The starting design is a 119-residue nanobody that sits against the major tail protein mainly through CDR3, with help from CDR1, CDR2 and the framework. Nothing here was assayed: structures and effects on binding are all model predictions.

Target: MAKVFNVYKKDGSKVLTEVTSPAKITGLLADKTYPKGEFQVSAIEEGKAESEKVDIPEFKTQALIVDPPVEPSETA

Starting design: QVQLVESGGGLVQAGGSLRLSCAASGSISNIFEMGWYRQAPGKQRELVAAIYSSGTARYADSVKGRFTISRDNAKNTVYLQMNSLKPGDTAVYYCNLFEVYNSTLNDYWGQGTQVTVSS

Folding the sequences together gives this model.
Amino acid sequence: MAKVFNVYKKDGSKVLTEVTSPAKITGLLADKTYPKGEFQVSAIEEGKAESEKVDIPEFKTQALIVDPPVEPSETA
Amino acid sequence: QVQLVESGGGLVQAGGSLRLSCAASGSISNIFEMGWYRQAPGKQRELVAAIYSSGTARYADSVKGRFTISRDNAKNTVYLQMNSLKPGDTAVYYCNLFEVYNSTLNDYWGQGTQVTVSS
Repeated sequence: MAKVFNVYKKDGSKVLTEVTSPAKITGLLADKTYPKGEFQVSAIEEGKAESEKVDIPEFKTQALIVDPPVEPSETA
Repeated sequence: QVQLVESGGGLVQAGGSLRLSCAASGSISNIFEMGWYRQAPGKQRELVAAIYSSGTARYADSVKGRFTISRDNAKNTVYLQMNSLKPGDTAVYYCNLFEVYNSTLNDYWGQGTQVTVSS
């Protein structure tokens, strides 16, 4: 049985419930740096109680890529 | 892409000790958990120990008091000190890690290292 995760916001609200890896954290803004602890994760192994929440380290979301004819695209 | 390299497995007499190492390399930035699982022939893979980015560790009941997991965040390396080994600890030991990258929670696994405990 796969290990599952709960992902929480700092305020305690749950954003992902019992998801297996890989799992996308949804509802995030594009091209944004989320500081350490803005989100927290806990794990549930088969047959075990939910772990304590731990801070997710700082991470940055990808820029939103949309159809290019409206806005200038990034070039190399 | 993340690569995990395990080392330290081998043959050891009951009552002996081994130290496993797992080094993570490649494009890793946001590891929140590293750990060890093991699988013996004819058995399901089971958690042995996990350590979170906070430093908090978690152990299977069968290894508490004998095994210690530790982590070197600067090297992205996790260690498993295995003391008072028993024949029942014989298994392939797999390192894994979990990270968040580009808003995706991901897992990676090593190839496994054999630990054999003889009586």

Numbering is sequential along each chain, not an antibody scheme, and residues are the binder's unless marked as the target's. In CDR3, Ser103 and Leu105 form backbone hydrogen bonds with target Ile25 and Ala23. Phe32, Phe98 and Leu105 gather around target Phe5, Val100 rests on target Ile56 and Phe59, and Glu33 forms a salt bridge with target Lys3.

The first design is Ser103Thr/Asp107Glu. Ser103 pairs with the backbone of target Ile25, and Asp107 hydrogen-bonds to target Ser21. The design is predicted to bind much more weakly than the start. It cannot be placed reliably on the target, so contacts offer no explanation.

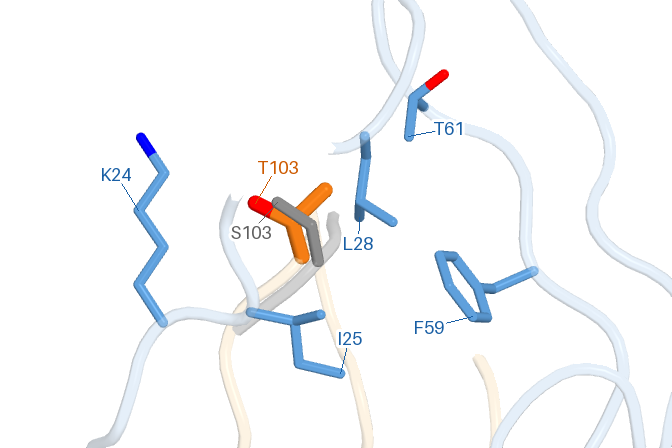
Ser103Thr near target Lys24, Ile25 and Leu28, with the old side chain gray, the new one orange and target residues blue. Dashes in these pictures mark polar contacts in a single prediction; the text follows the consensus of the predictions, so the two can differ.

Glu33Asp/Phe98Val/Leu105Phe/Asn106Ser alters the salt bridge to target Lys3, two residues lying against target Phe5 and Ser21, and the peripheral Asn106. Predicted affinity is far lower, and the binding mode is uncertain. Shrinking one hydrophobic side chain while enlarging another may spoil their joint fit.

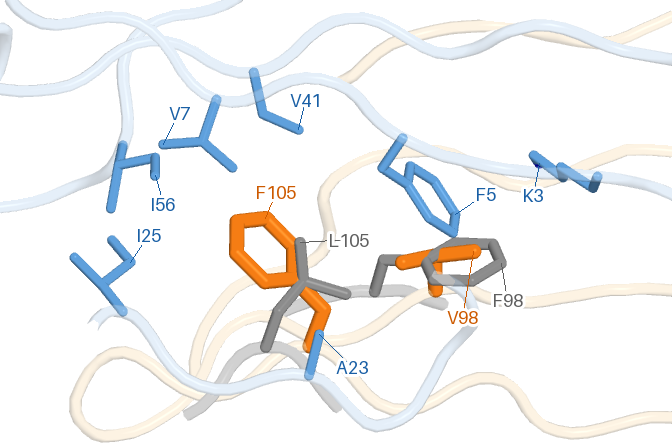
Leu105Phe and Phe98Val with target Lys3, Phe5 and Ala23.

In Phe32Tyr/Arg58Tyr/Leu105Phe/Asn106Arg, the original Phe32 touches target Phe5 and Val41, Leu105 also meets target Phe5, and the other two only graze the surface. This is expected to be a much weaker binder. No clear pose emerges, though added bulk near target Phe5 is a possible cause.

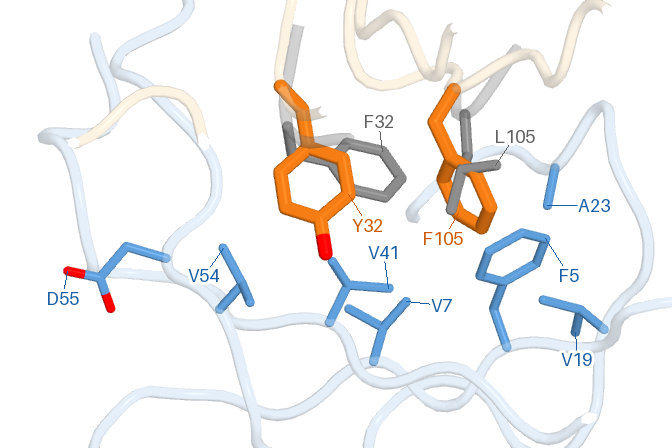
Leu105Phe and Phe32Tyr with target Phe5, Val7 and Val41.

Asn30Gly/Ser53Thr/Val100Glu/Ser103Arg changes Asn30 and Val100, both against target Phe59, along with the marginal Ser53 and the backbone-paired Ser103. The set is predicted to destabilize the complex. Its placement is unreliable, but a carboxylate at 100 would plausibly suit target Ile56 and Phe59 poorly.

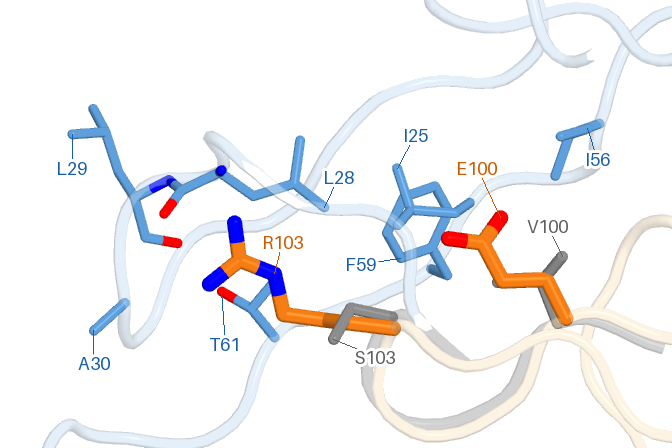
Ser103Arg and Val100Glu, laid onto the earlier pose, with target Ile25, Ile56 and Phe59.

Phe98Leu/Val100Ile/Asn102Asp/Leu105Ile lies wholly in CDR3. Phe98 and Leu105 touch target Phe5 and Ser21, Val100 touches target Ile56 and Phe59, and Asn102 meets target Gln62. The design is predicted to bind more tightly and becomes the best design so far. Leu98 stays on target Phe5, Ile100 also reaches target Pro57, and Asp102 hydrogen-bonds to the backbone of target Gln62. Ile105 keeps the backbone bond to target Ala23 while its side chain moves to target Val41 and Ile56. Better coverage of this hydrophobic patch may outweigh the loss of the Glu33 salt bridge, although no single mutation can be credited.

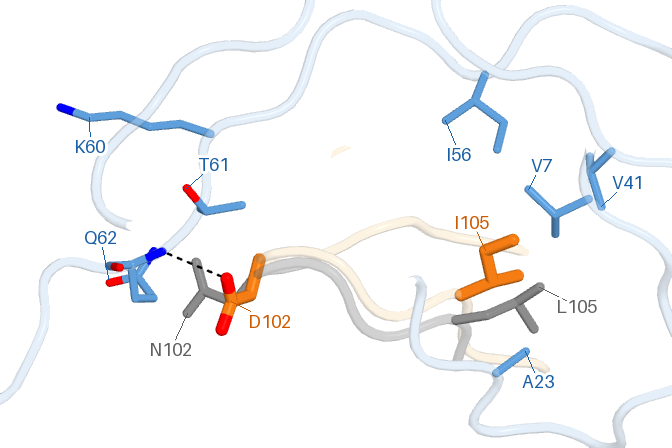
Leu105Ile and Asn102Asp with target Val41, Ile56 and Gln62.

On that background, Asn30Ser/Ile100Val/Ile105Leu/Asp107Ser reverts both isoleucines that touch target Ile56. It also replaces Asn30, bonded to the backbone of target Glu58, and Asp107, beside target Phe5 and Ser21. The combination is predicted to be very damaging. There is no dependable pose, but the result is consistent with the isoleucines fitting the patch better.

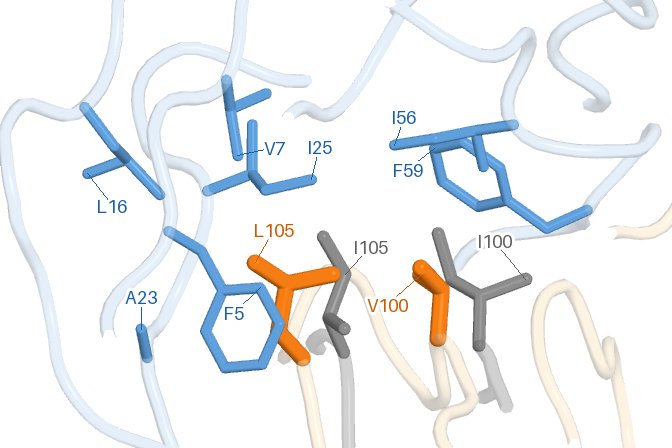
Ile105Leu and Ile100Val with target Phe5, Ile56 and Phe59.

Tyr101Leu replaces a ring that leans on target Gln62. This mutation alone is predicted to destabilize the complex greatly. The binder's position becomes uncertain, which suggests that the ring or its hydroxyl supports the contact or the loop's shape in a way leucine cannot.

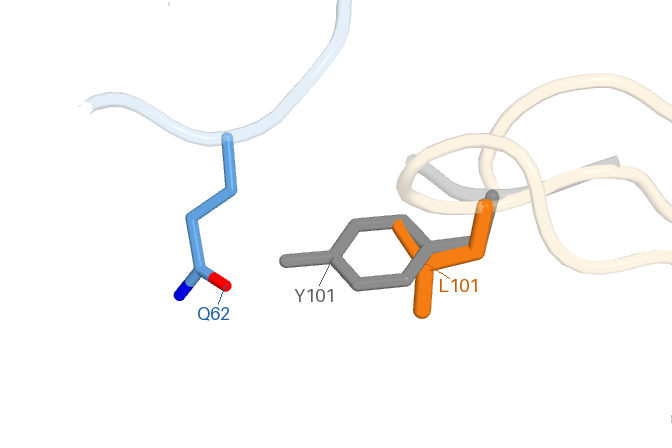
Tyr101Leu beside target Gln62.

Phe32Leu/Asp102Lys/Thr104Val/Ile105Val changes Phe32 and Ile105, both on target Val41, Asp102 at target Gln62, and Thr104 against target Pro22 and Lys24. Predicted affinity is much lower, with no settled binding mode. Lysine cannot accept a side-chain hydrogen bond as aspartate does, and valine fills less space than isoleucine, so either may contribute.

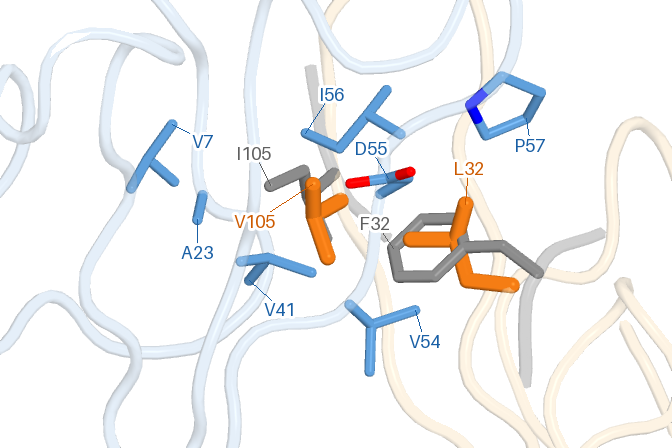
Ile105Val and Phe32Leu with target Val41, Ile56 and Pro57.

In Phe32Tyr/Tyr52Val/Leu98Met/Thr104Asp, the outgoing residues lie against target Val41, Val54, Phe5 and Pro22, respectively. The design is expected to be a far weaker binder. With no trustworthy structure, the loss cannot be traced to a particular contact.

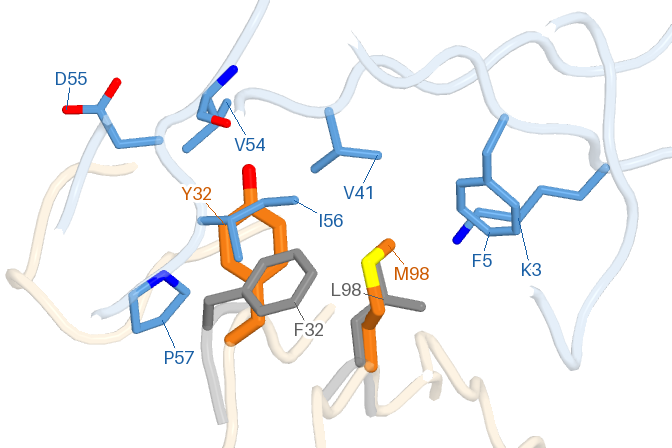
Phe32Tyr and Leu98Met with target Phe5, Val41 and Pro57.

Phe32Ile/Asp107Glu replaces the ring on target Val41 and Pro57 and lengthens the acid beside target Phe5 and Ser21. The pair is predicted to stabilize the complex greatly, and both mutations are carried forward. Ile32 adds contact with target Ile56, while Glu107 forms a salt bridge with target Lys3, probably because its extra methylene provides the reach. Either could drive the gain. Asp107Glu was also in the first design, so its effect there may have been masked by Ser103Thr or altered by the different background.

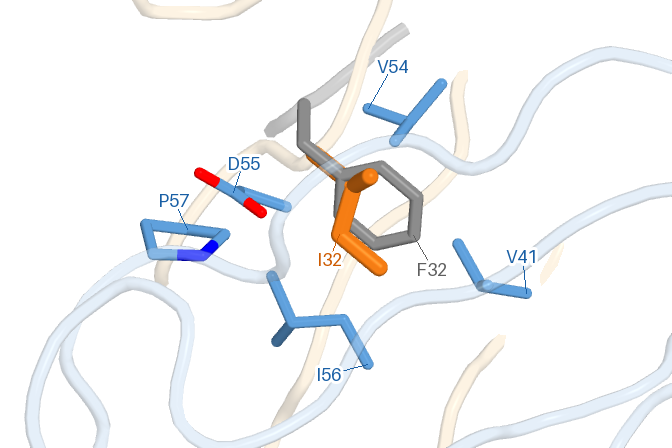
Phe32Ile with target Val41, Ile56 and Pro57.

Leu98Asn/Tyr101Ile/Ser103Phe/Thr104Ile alters Leu98 on target Phe5, Tyr101 on target Gln62, and two residues at target Lys24, to which Ser103 now hydrogen-bonds. The design is predicted to bind far more weakly. Its pose is unresolved, but losing the tyrosine and bringing an amide to target Phe5 are both plausible costs.

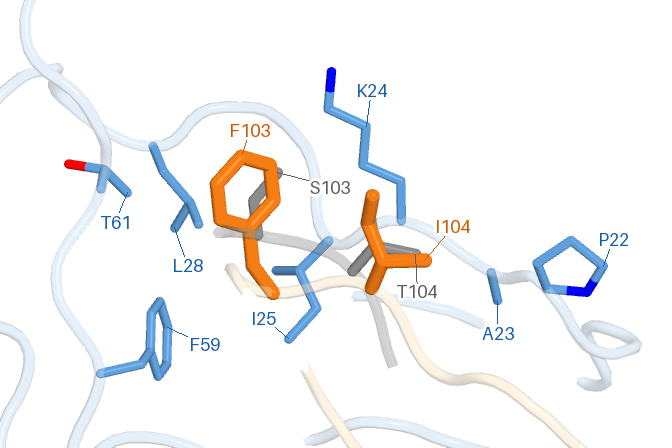
Ser103Phe and Thr104Ile with target Pro22, Lys24 and Leu28.

In Arg58Lys/Glu107Val, Arg58 only brushes target Ser51, whereas Glu107 holds the salt bridge to target Lys3. The pair is predicted to be highly damaging, and no reliable complex is found. Loss of the acid is the likelier cause, though it is not tested alone.

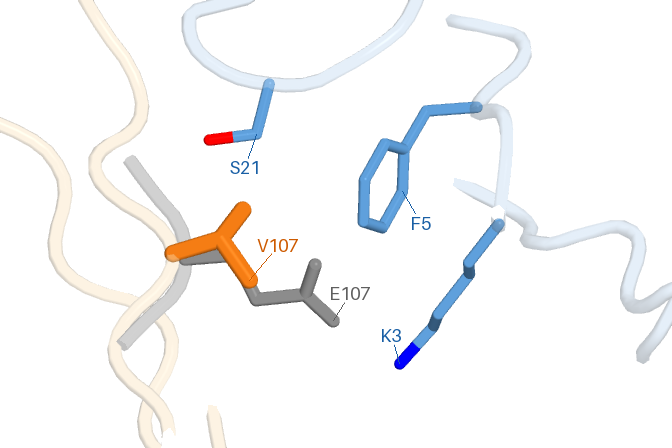
Glu107Val, laid onto the earlier pose, with target Lys3, Phe5 and Ser21.

Asn30Asp/Tyr101Gly changes the amide bonded to the backbone of target Glu58 and the ring on target Gln62. Predicted affinity is lower. Asp30 loses the hydrogen bond, perhaps because a carboxylate cannot donate one, and Gly101 makes no lasting contact with the target.

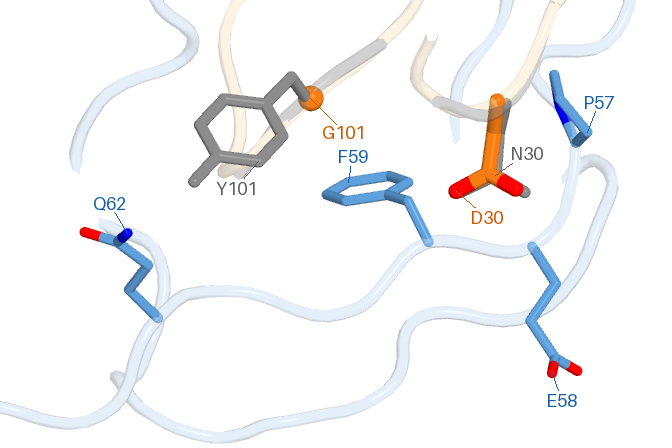
Asn30Asp and Tyr101Gly with target Glu58, Phe59 and Gln62.

Asn96Ser/Ile105Ser replaces Asn96, which scarcely reaches target Lys3, and Ile105, which sits on target Val41 and Ile56. The result is expected to be a much weaker binder. Ser96 has no persistent contact. Ser105 keeps the backbone pairing with target Ala23 and adds a hydrogen bond there, but leaves the hydrophobic patch, and Ile32 loses target Val41 too. A polar bond apparently does not repay the lost nonpolar contact.

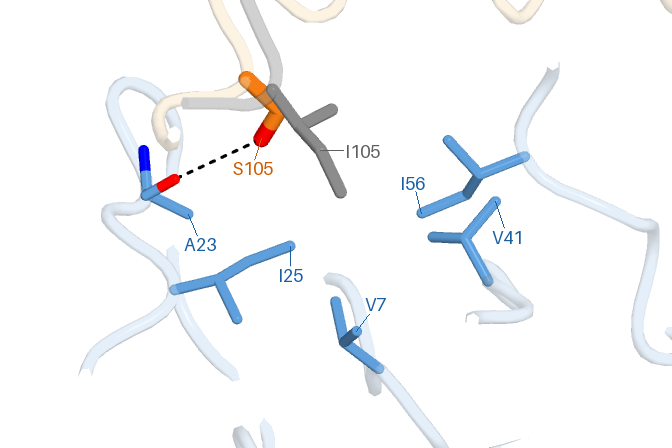
Ile105Ser with target Ala23, Val41 and Ile56.

Asn30Tyr/Ile100Leu/Tyr101His/Asp102Leu changes Asn30 at target Glu58, Ile100 across target Ile56, Pro57 and Phe59, and both residues at target Gln62. The design is predicted to bind more weakly. Tyr30 finds target Phe59 and the backbone of target Lys60, and Leu102 still touches target Gln62. However, Leu100 retains only target Phe59 and His101 is disengaged, losses that seem to outweigh the gains.

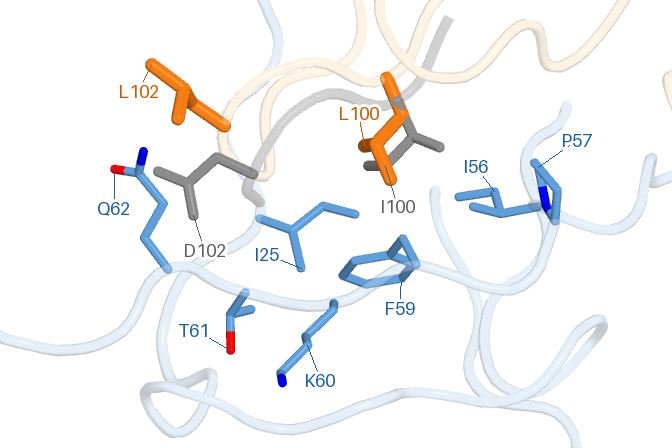
Ile100Leu and Asp102Leu with target Ile56, Phe59 and Gln62.

Ile105Phe puts a ring where isoleucine meets target Val41 and Ile56. It is predicted to destabilize the complex. Phe105 keeps those neighbors and also reaches target Val7 and Ile25, but Thr104 loses target Pro22 and Lys24, and framework Arg45 loses its salt bridge to target Glu45. The larger side chain may fit only by shifting the rest of the binder.

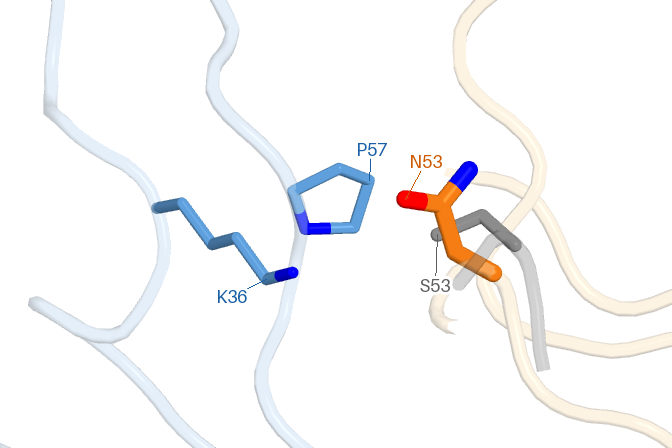
Ser53Asn with target Lys36 and Pro57.

Taken in order, Ser53Asn comes just before Ile105Phe and is made from the same best design so far. Ser53 lies in CDR2, only just in reach of target Pro57. The mutation is predicted to be tolerated, with essentially no change, and is not kept. Asn53 is equally peripheral, which probably explains the indifference, although Asn30 gains contact with target Pro57.

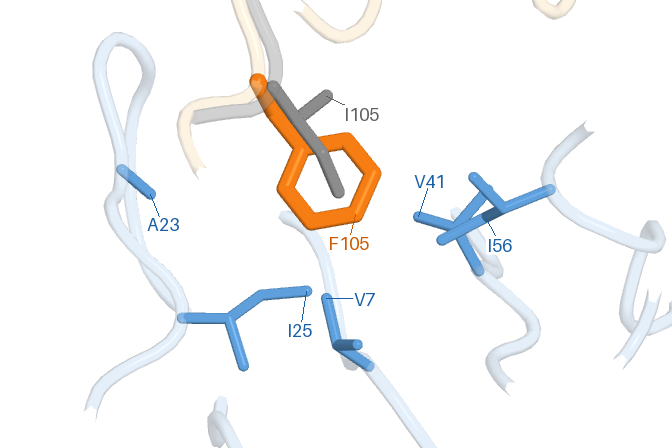
Ile105Phe with target Val7, Ile25, Val41 and Ile56.

Tyr52Glu exchanges a CDR2 ring lying on target Val54 for an acid. It is predicted to be advantageous and joins the best design so far. Glu52 still rests on target Val54, presumably through its methylenes, and Tyr101 gains a hydrogen bond to target Gln62. No new salt bridge appears, and the local contacts do not explain the gain.

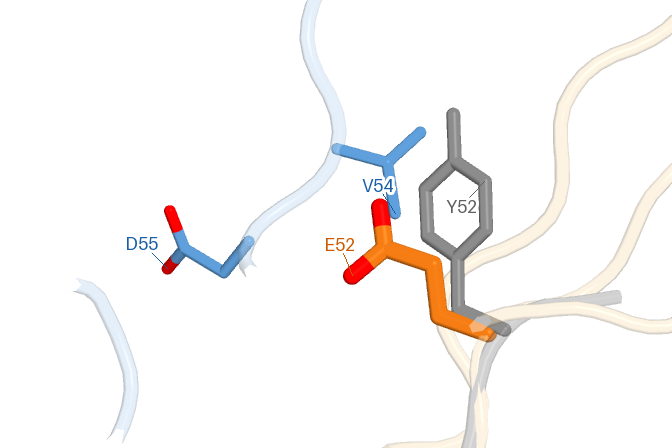
Tyr52Glu with target Val54 and Asp55.

Ile105Gly removes the side chain on target Val41 and Ile56, at the residue whose backbone pairs with target Ala23. Predicted affinity is far lower, and the binder has no well-defined placement. Glycine probably leaves the patch uncovered and loosens the loop.

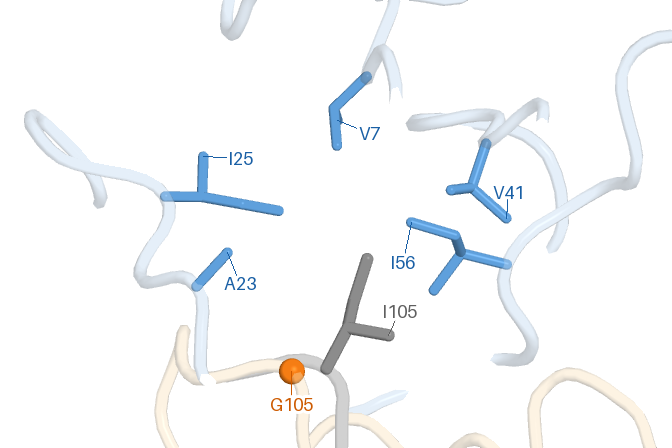
Ile105Gly with target Ala23, Val41 and Ile56.

The best design overall is Phe32Ile/Tyr52Glu/Phe98Leu/Val100Ile/Asn102Asp/Leu105Ile/Asp107Glu. It is predicted to bind much more tightly than the start, through a confidently modelled interface.

Final design: QVQLVESGGGLVQAGGSLRLSCAASGSISNIIEMGWYRQAPGKQRELVAAIESSGTARYADSVKGRFTISRDNAKNTVYLQMNSLKPGDTAVYYCNLLEIYDSTINEYWGQGTQVTVSS

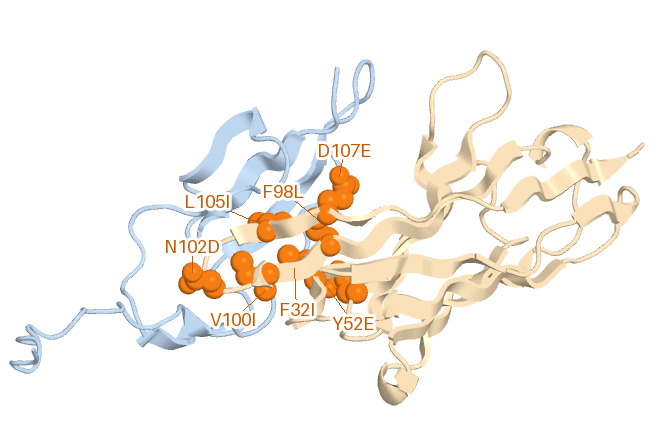
The final complex, with the target pale blue, the binder pale orange and side chains that differ from the start as orange spheres.

The predictions favor a CDR3 whose backbone pairs with target Ile25 and Ala23 through positions 103 and 105, with isoleucines at 32, 100 and 105 covering the hydrophobic surface of target Val41, Ile56, Pro57 and Phe59. The evidence is clearest at 105, where phenylalanine and glycine each lower predicted affinity on their own. Tyrosine at 101, against target Gln62, and glutamate at 52, against target Val54, also have support from single mutations.

Combined mutations suggest Leu98 on target Phe5, Asp102 at the backbone of target Gln62, and an acid at 107 long enough to reach target Lys3. They also favor keeping the small polar Asn30, Ser103 and Thr104. The predictions argue against polar or charged side chains on the central hydrophobic patch, against replacing Tyr101, and against bulk that gains contacts at one position while costing its neighbors theirs.